The surface that the binder covers on its target, a BppU N-terminal domain-containing protein from an uncultured Caudovirales phage, is made of loops and neighbouring strands in which hydrophobic side chains lie among polar and charged ones. The binder is a three-helix miniprotein of 90 residues.

Target sequence: MSKIYALSEDPKLSMLETEVLWVGDRSAVVMRLVDENGSAVDVTTGTLAVTYINAQTGAAYTFPSGTATITKQYPAEGVISILPPSAYPTAGVIRISVSFTNGATIRRFGPLYTDVLSL

Starting design: SDEEWRELFWELAEEVEPAIINVKAAALELNNQGKHEAVREIYEEIKEIQDEFMDEYEEAKNNREKYFALKDFYENLEDVLEEIQELIAQ

The two are predicted to dock like this:
């Protein structure tokens, strides 16, 4: 079973442990979105967006094409799967963040830090 | 007060975030050297210190205990970074 990473609304908590991502691979990352108390956030209704940042430079981690695909696997339990816009193009430390918009409400989760490695 | 401990936690978390980035950047450099078995062992160590932190954080009764859980995690990250840097230098 793939690891499910908890992404918290508390911006001062970060998940260090992650499965390694690989340059040239297009693997999804599965996340469980939780509030500041660790309770799952129901994302059934609303819009999700993902942001990728090069954590070492602070600049956008740029994919050559496409848009991320976010699948609501178990939305009442806050579980989503994020397929990147394309295969990961460069090695680096990336910062992944998620936003959830429902009407006028915007909720923000993360960051998650992970390595993208070259063989 | 507990509120003061929460503020100290937040201040420490700002130092922890770059420590996480530094550890991951060092692991990336070690991997770029082709030392893949060493990288695997480092990731197992990182998993252990994060699991310990999450256990302590979840068991914490107040912000003072959360602060010391985070402080232990920070110190463990600095130890891992030093270990990686030694491996890079070999």
């Amino acid at each position: 079973m793939s690891k499910i990473y908890a992404l918290s609304e508390d911006p001062k908590l970060s998940m260090l442990e992650t499965e390694v991502l690989w340059v040239g691979d297009r693997s999804a990352v599965v996340m469980r979105l939780v509030d500041e108390n660790g309770s799952a956030v129901d994302v059934t209704t609303g819009t999700l967006a993902v942001t990728y940042i090069n954590a070492q430079t602070g600049a956008a981690y740029t994919f050559p094409s496409g848009t991320a695909t976010i699948t609501k696997q178990y939305p009442a339990e806050g579980v989503i799967s994020i397929l990147p816009p394309s295969a990961y193009p460069t090695a680096g430390v990336i910062r992944i963040s998620v936003s959830f918009t429902n009407g006028a409400t915007i909720r923000r989760f993360g960051p998650l830090y992970t390595d993208v490695l070259s063989l | 007060s507990d509120e003061e401990w929460r503020e100290l936690f937040w201040e420490l978390a700002e130092e922890v975030e770059p420590a996480i980035i530094n550890v991951k950047a060092a692991a990336l450099e070690l991997n770029n050297q082709g030392k893949h078995e060493a990288v695997r062992e480092i990731y197992e160590e990182i998993k252990e210190i994060q699991d310990e932190f999450m256990d302590e954080y979840e068991e914490a009764k107040n912000n003072r205990e959360k602060y010391f859980a985070l402080k232990d995690f920070y110190e463990n990250l600095e130890d891992v970074l030093e270990e990686i840097q030694e491996l890079i230098a070999q």

At the outset, the binder's first helix runs from target Lys12 past Tyr113 to Leu117 and Ser118, while its second helix follows the target loop from Leu13 to Val20. All structures and binding effects here are computed rather than measured, and may be mistaken. Each variant makes one substitution in the running best, which is initially the starting design.

## Ile20 to Met

Binder Ile20, in the first helix, rests against target Leu16 and Tyr113. With Met in its place, computed binding goes down, and the starting design stands. Met20 finds no lasting contact, which suggests that a flexible, unbranched chain fits this hydrophobic patch less well than compact isoleucine.

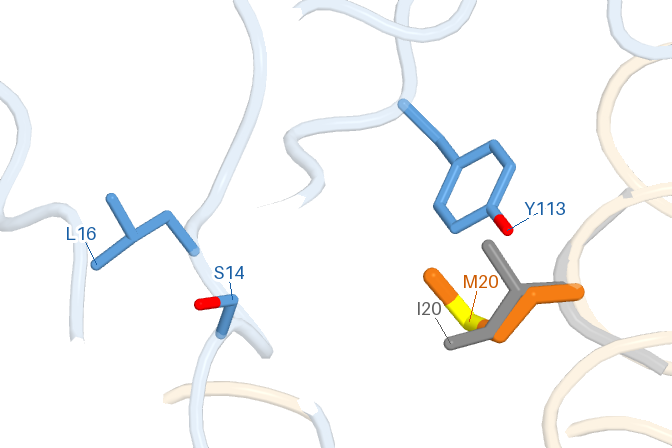
Binder Ile20 to Met, with the old side chain in gray, the new one in orange, and target Ser14, Leu16 and Tyr113 in blue. Each close-up shows one of several predicted models, with close polar atoms joined by dashes; the text goes by what most predictions agree on, which may be fewer bonds.

## Lys66 to Arg

In the binder's third helix, Lys66 has no persistent partner on the target at this stage. Arg is predicted to be tolerated, with no gain, and is not adopted. It also stays free of the target, so the exchange of one positive side chain for another probably leaves the interface undisturbed.

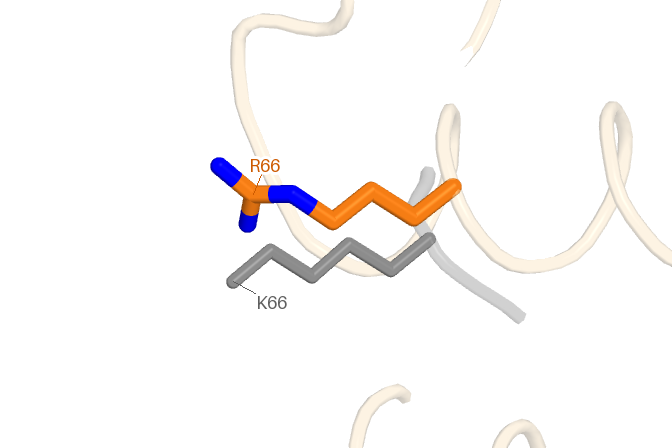
Binder Lys66 to Arg, with no target residue near enough to draw.

## Ile46 to Leu

Binder Ile46, in the second helix, makes no regular contact with the target. Its isomer Leu is predicted to be advantageous, and this variant becomes the running best. Leu46 only grazes target Thr18, but nearby binder Tyr43 now packs against that threonine too. Moving the branch point outward may let the surrounding side chains settle more closely on the loop.

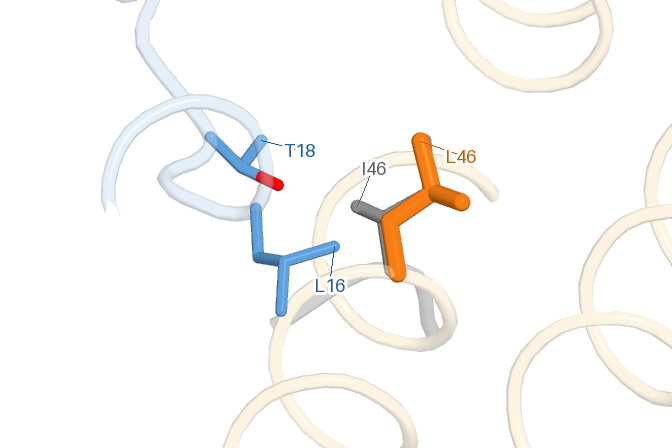
Binder Ile46 to Leu, beside target Leu16 and Thr18.

## Val39 to Thr

Val39 of the binder's second helix brushes target Leu117. The variant with Thr, similar in shape but polar, scores level with the running best and is set aside. Thr39 loses that light contact. Elsewhere, binder Lys24 and Leu46 gain packing on target Leu16, while binder Val16 and Tyr43 part from target Met15 and Thr18, respectively. These changes may offset one another.

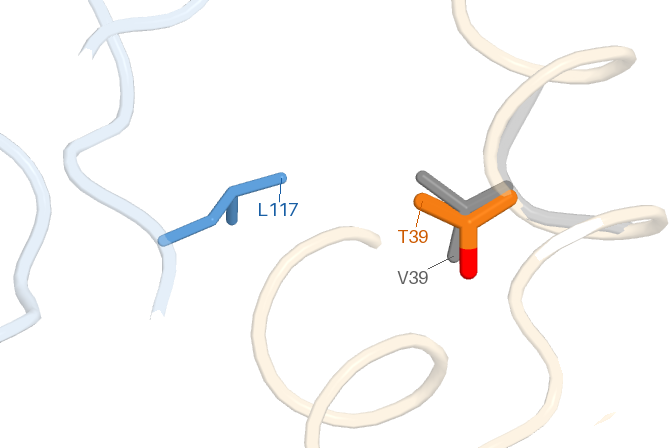
Binder Val39 to Thr, near target Leu117.

## Leu46 to Val

Binder Leu46, lightly touching target Thr18, is shortened to Val. The predicted effect is negative, so Leu stays. Val46 still skims Thr18, but binder Leu28 loses its packing on target Leu117. Valine and isoleucine both branch next to the backbone and favor helices less than leucine does, which may explain why both trail it here.

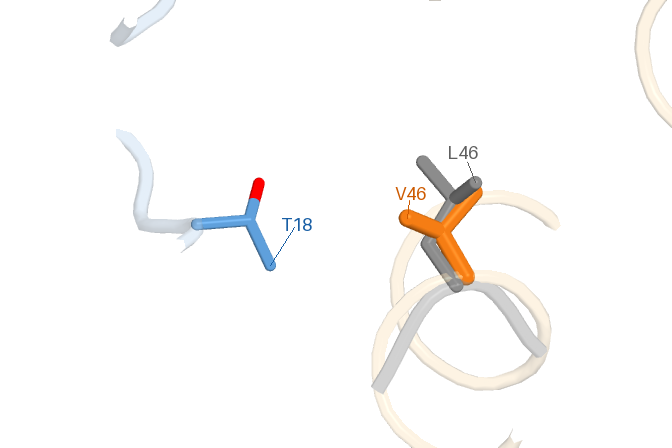
Binder Leu46 to Val, next to target Thr18.

## Phe53 to Met

In the running best, Phe53 of the second helix lies against target Leu13 and Leu16. The Met variant is expected to be a weaker binder and is dropped. Met53 holds neither leucine, so a broad, rigid ring seems better able to span this hydrophobic stretch of loop.

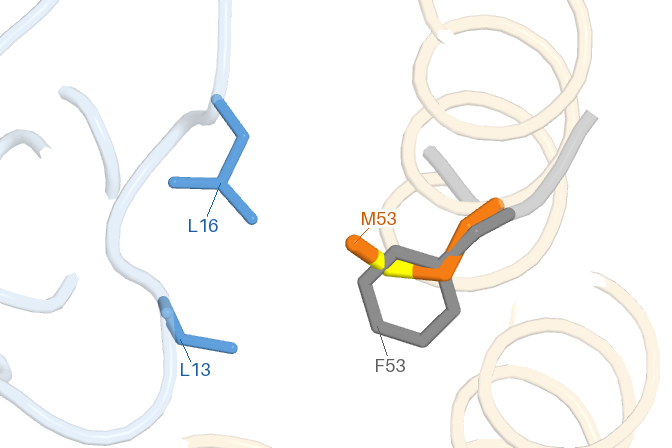
Binder Phe53 to Met, with target Leu13 and Leu16.

## Ile20 to Gly

Substituting Gly for binder Ile20 removes a side chain that now touches target Met15, Leu16 and Tyr113. The variant scores below the running best, and Ile remains. Gly20 keeps none of these contacts, and binder Tyr43 leaves target Thr18, although binder Trp10 gains packing on target Asp10. Lost hydrophobic burial is the likely cost, perhaps compounded by glycine's tendency to loosen a helix.

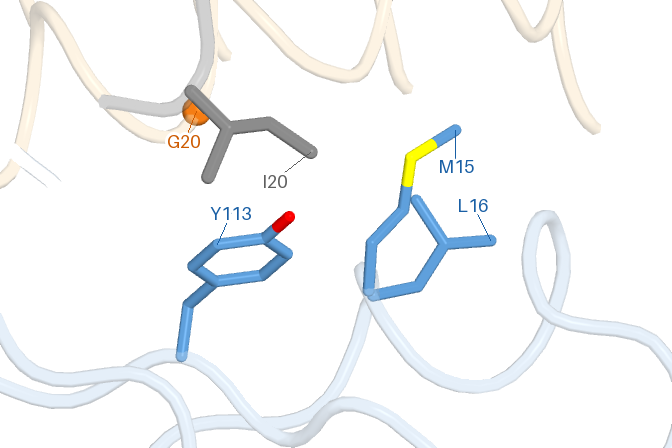
Binder Ile20 to Gly, facing target Met15, Leu16 and Tyr113.

## Ala25 to Met

Ala25, in the binder's first helix, sits just within reach of target Gln56, Val93 and Asp115. Met is predicted to be severely damaging and is rejected. The variant cannot be placed on the target with confidence, so its contacts are unknown. A plausible reading is that the gap admits a methyl group but not a long side chain.

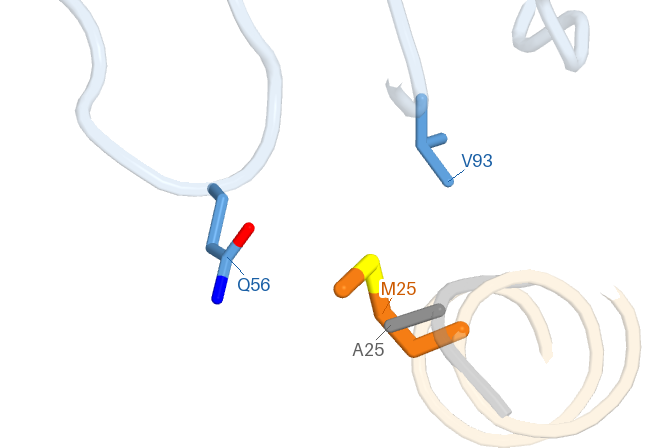
Binder Ala25 to Met, beside target Gln56 and Val93.

## Lys24 to His

Binder Lys24 extends from the first helix across target Val93, Tyr113, Thr114 and Asp115. When it becomes His, computed binding goes down sharply, and the running best is unchanged. No reliable bound arrangement emerges. A rigid ring close to the helix may crowd the target strands where lysine can bend aside.

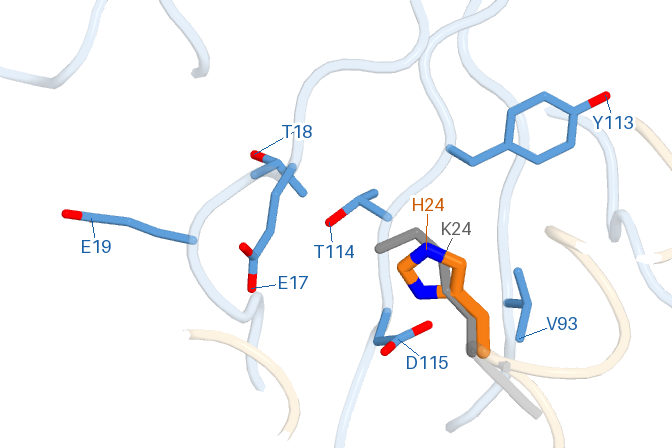
Binder Lys24 to His, among target residues including Val93, Tyr113, Thr114 and Asp115.

## Leu28 to Tyr

One helical turn farther along, binder Leu28 meets target Gly92 and Leu117. The predicted effect of Tyr is strongly negative, so Leu is retained. The variant's position on the target is uncertain. Packing against glycine means approaching the target backbone closely, and there may be too little room for a phenol ring.

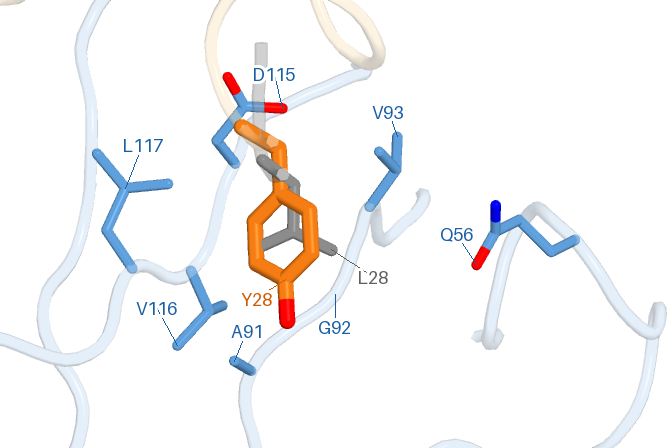
Binder Leu28 to Tyr, with target residues including Gly92, Val93 and Leu117.

## Asn31 to His

Near the end of the first helix, binder Asn31 touches target Leu117 and hydrogen-bonds to the backbone of Ser118. The His variant is expected to be a stronger binder and becomes the running best. His31 preserves both interactions and adds packing against target Trp22. Its ring, both aromatic and able to hydrogen-bond, appears to outweigh the loss of contact between binder Leu28 and target Leu117, and between binder Tyr43 and target Thr18.

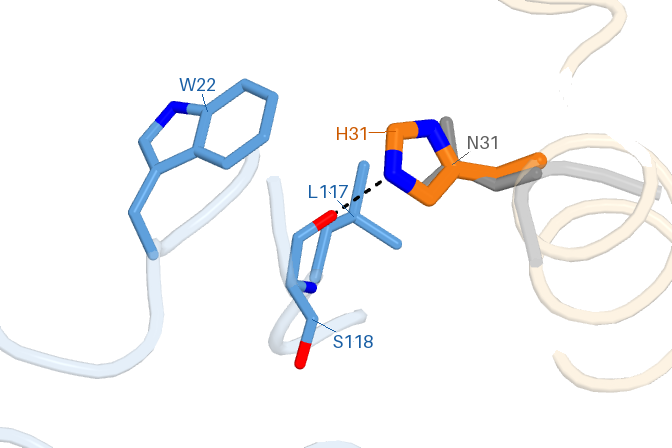
Binder Asn31 to His, alongside target Trp22, Leu117 and Ser118.

## His31 to Leu

Leu replaces binder His31, which contacts target Trp22, Leu117 and the Ser118 backbone. This variant scores far below the running best, and His is kept. There is no dependable model of the complex, but leucine's side chain cannot form the hydrogen bond that Asn and His share. Hydrophobic bulk alone therefore seems insufficient here.

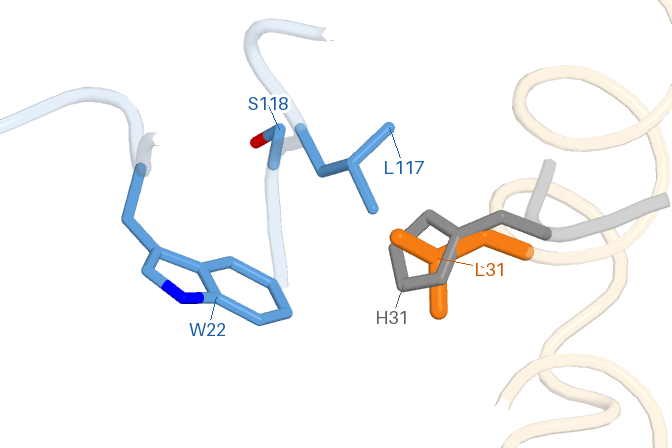
Binder His31 to Leu, alongside target Trp22, Leu117 and Ser118.

## Glu17 to Asp

Glu17, in the binder's first helix, both packs against and hydrogen-bonds to target Tyr113. With Asp, one methylene shorter, computed binding goes up, and the substitution is carried forward. Asp17 keeps both interactions and adds a hydrogen bond to target Ser14. Binder Leu28 regains target Leu117, while binder Tyr43 loses its packing on target Asp115. The shorter chain probably holds the carboxylate where it can bridge loop and strand.

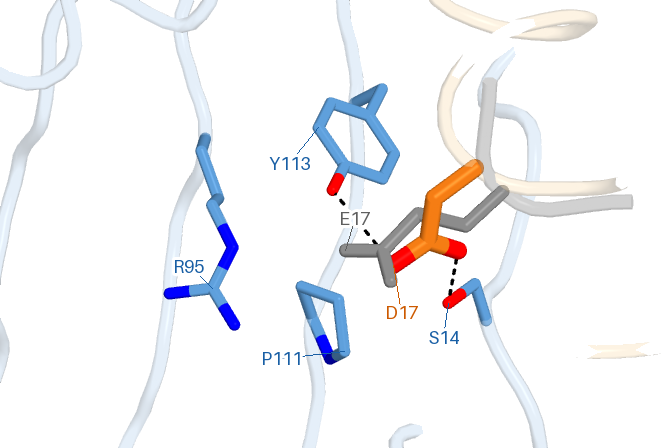
Binder Glu17 to Asp, with target Ser14, Arg95, Pro111 and Tyr113.

## Ala38 to Lys

Binder Ala38, in the second helix, does not engage the target. The predicted effect of Lys is neutral, and Ala stays. Lys38 finds no partner either, so its added length and charge presumably fall outside the interface.

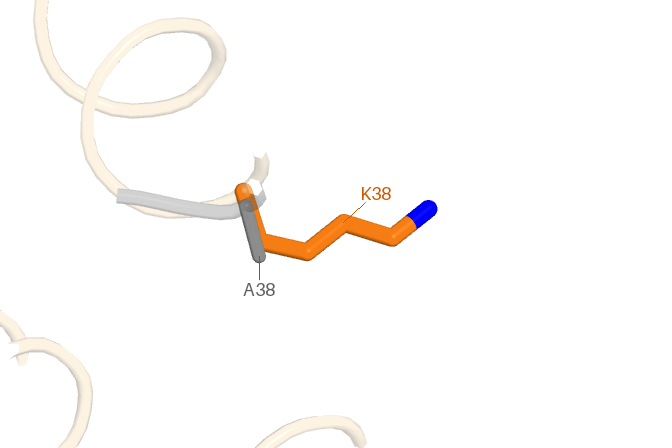
Binder Ala38 to Lys, with no target residue close enough to show.

## Lys24 to Ala

Binder Lys24 now lies against target Leu16, Val93, Thr114 and Asp115, and hydrogen-bonds to the backbone of target Glu17. Trimming it to Ala is predicted to be advantageous, giving a new running best. Ala24 touches only Val93, and binder Leu46 and Phe73 lose target Leu16. Near the start of the first helix, however, binder Arg6 gains a salt bridge to target Asp10, while binder Phe9 and Trp10 gain packing on target Pro11 and Asp10, respectively. A small residue may let the whole helix seat more favorably, consistent with the crowding proposed for His.

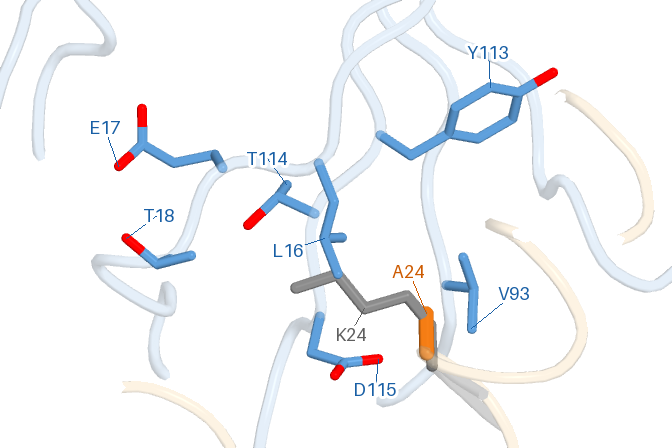
Binder Lys24 to Ala, among target residues including Leu16, Glu17, Val93, Thr114 and Asp115.

## Phe9 to Tyr

Binder Phe9, in the first helix, leans on target Pro11. Tyr leaves computed binding about the same and is not taken up. Tyr9 keeps the proline contact and hydrogen-bonds to the backbone of target Lys12, while binder Ala13 and Ala24 gain packing on target Lys12 and Leu16, respectively. The added contacts bring no evident benefit, perhaps because the new hydrogen bond merely replaces one to water.

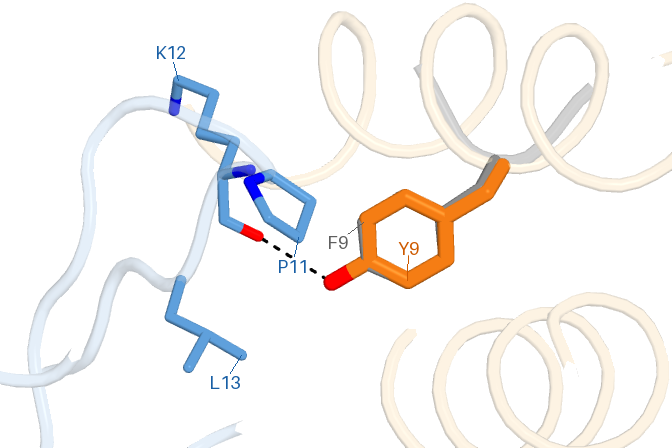
Binder Phe9 to Tyr, near target Pro11, Lys12 and Leu13.

## Met54 to Val

Met54, in the binder's second helix, contacts target Met15. Val is predicted to be tolerated, though it does not displace the running best. Val54 still reaches Met15, which may be all this position requires. Three interactions lapse without apparent cost: the packing of binder Trp10 on target Asp10, the salt bridge from binder Asp55 to target Lys3, and the hydrogen bond from binder Tyr57 to the backbone of target Glu36.

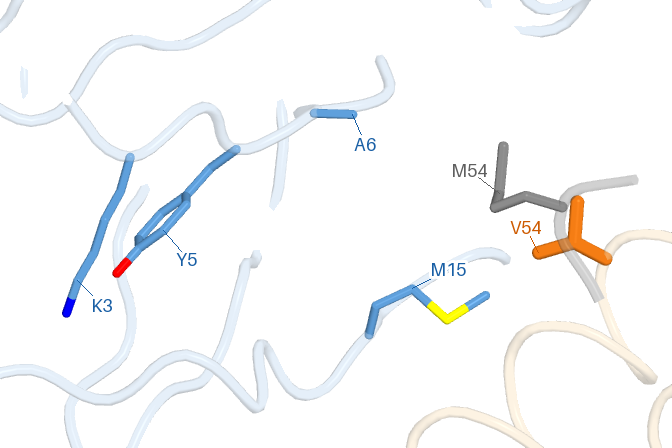
Binder Met54 to Val, with target Lys3, Tyr5, Ala6 and Met15.

## Ile20 to Asp

Binder Ile20 is by now nestled among target Ser14, Met15, Leu16 and Tyr113. The Asp variant is expected to be a much weaker binder and is discarded. It yields no trustworthy placement on the target. Burying a carboxylate in this largely nonpolar site would probably add a desolvation penalty to the loss of packing seen with Met and Gly.

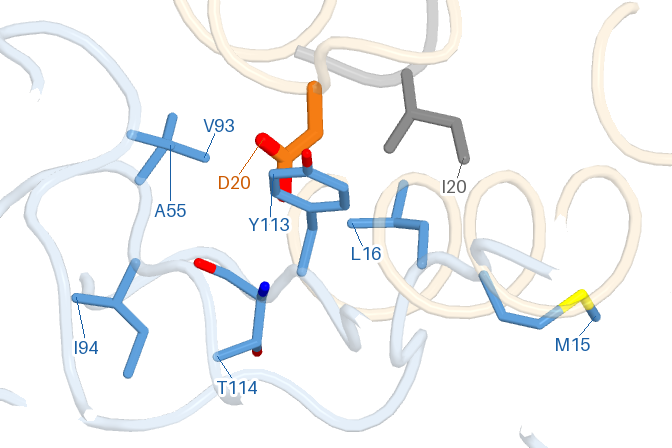
Binder Ile20 to Asp, laid onto the earlier design's pose, with target residues including Met15, Leu16 and Tyr113.

## Leu28 to Lys

Lys takes the place of binder Leu28, which currently rests on target Gly92. Computed binding goes down steeply, and Leu remains. Lys28 lies against target Leu117 instead of Gly92, and the distant salt bridge between binder Asp55 and target Lys3 disappears. These shifts hardly explain so large an effect, but together with the Tyr result they suggest a site suited to a nonpolar side chain of moderate size.

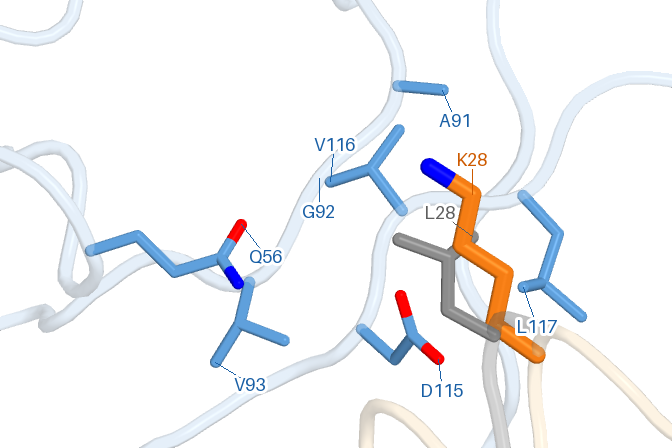
Binder Leu28 to Lys, with target residues including Gly92, Asp115 and Leu117.

## The final design

The best design overall combines Ile46 to Leu, Asn31 to His, Glu17 to Asp and Lys24 to Ala. It is expected to be a far stronger binder than the starting design, and its interface is predicted with confidence.

Final sequence: SDEEWRELFWELAEEVDPAIINVAAAALELHNQGKHEAVREIYEELKEIQDEFMDEYEEAKNNREKYFALKDFYENLEDVLEEIQELIAQ

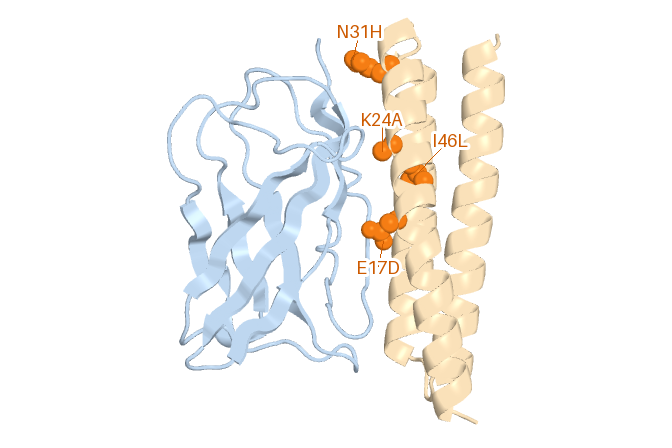
The whole final complex, with the target in pale blue, the binder in pale orange, and the side chains that differ from the start as orange spheres.

## What the target asks of a binder

The predictions favor a first helix with closely fitted nonpolar residues between two polar anchors. Binder Ile20 supplies a branched hydrophobic group to target Met15, Leu16 and Tyr113, binder Ala24 and Ala25 stay small opposite target Val93, and binder Leu28 covers target Gly92. On one side, the short carboxylate of binder Asp17 links target Ser14 and Tyr113 and, in the final complex, forms a salt bridge with target Lys12. On the other, binder His31 combines packing on target Trp22 with a hydrogen bond to the Ser118 backbone.

On the second helix, the predictions favor Leu over Ile or Val at position 46, and an aromatic ring at 53, which finally rests on target Leu13 and Met15. Binder Tyr43 and Gln50 hydrogen-bond to target Asp115 and the Leu16 backbone, respectively, though no variant tests them. The substitutions tried at binder positions 9, 38, 39, 54 and 66 make little computed difference.

The choices to avoid, by these predictions, are a flexible, absent or charged side chain at binder position 20, a ring at 24, a long chain at 25, a bulky aromatic or charged group at 28, and a side chain that cannot hydrogen-bond at 31.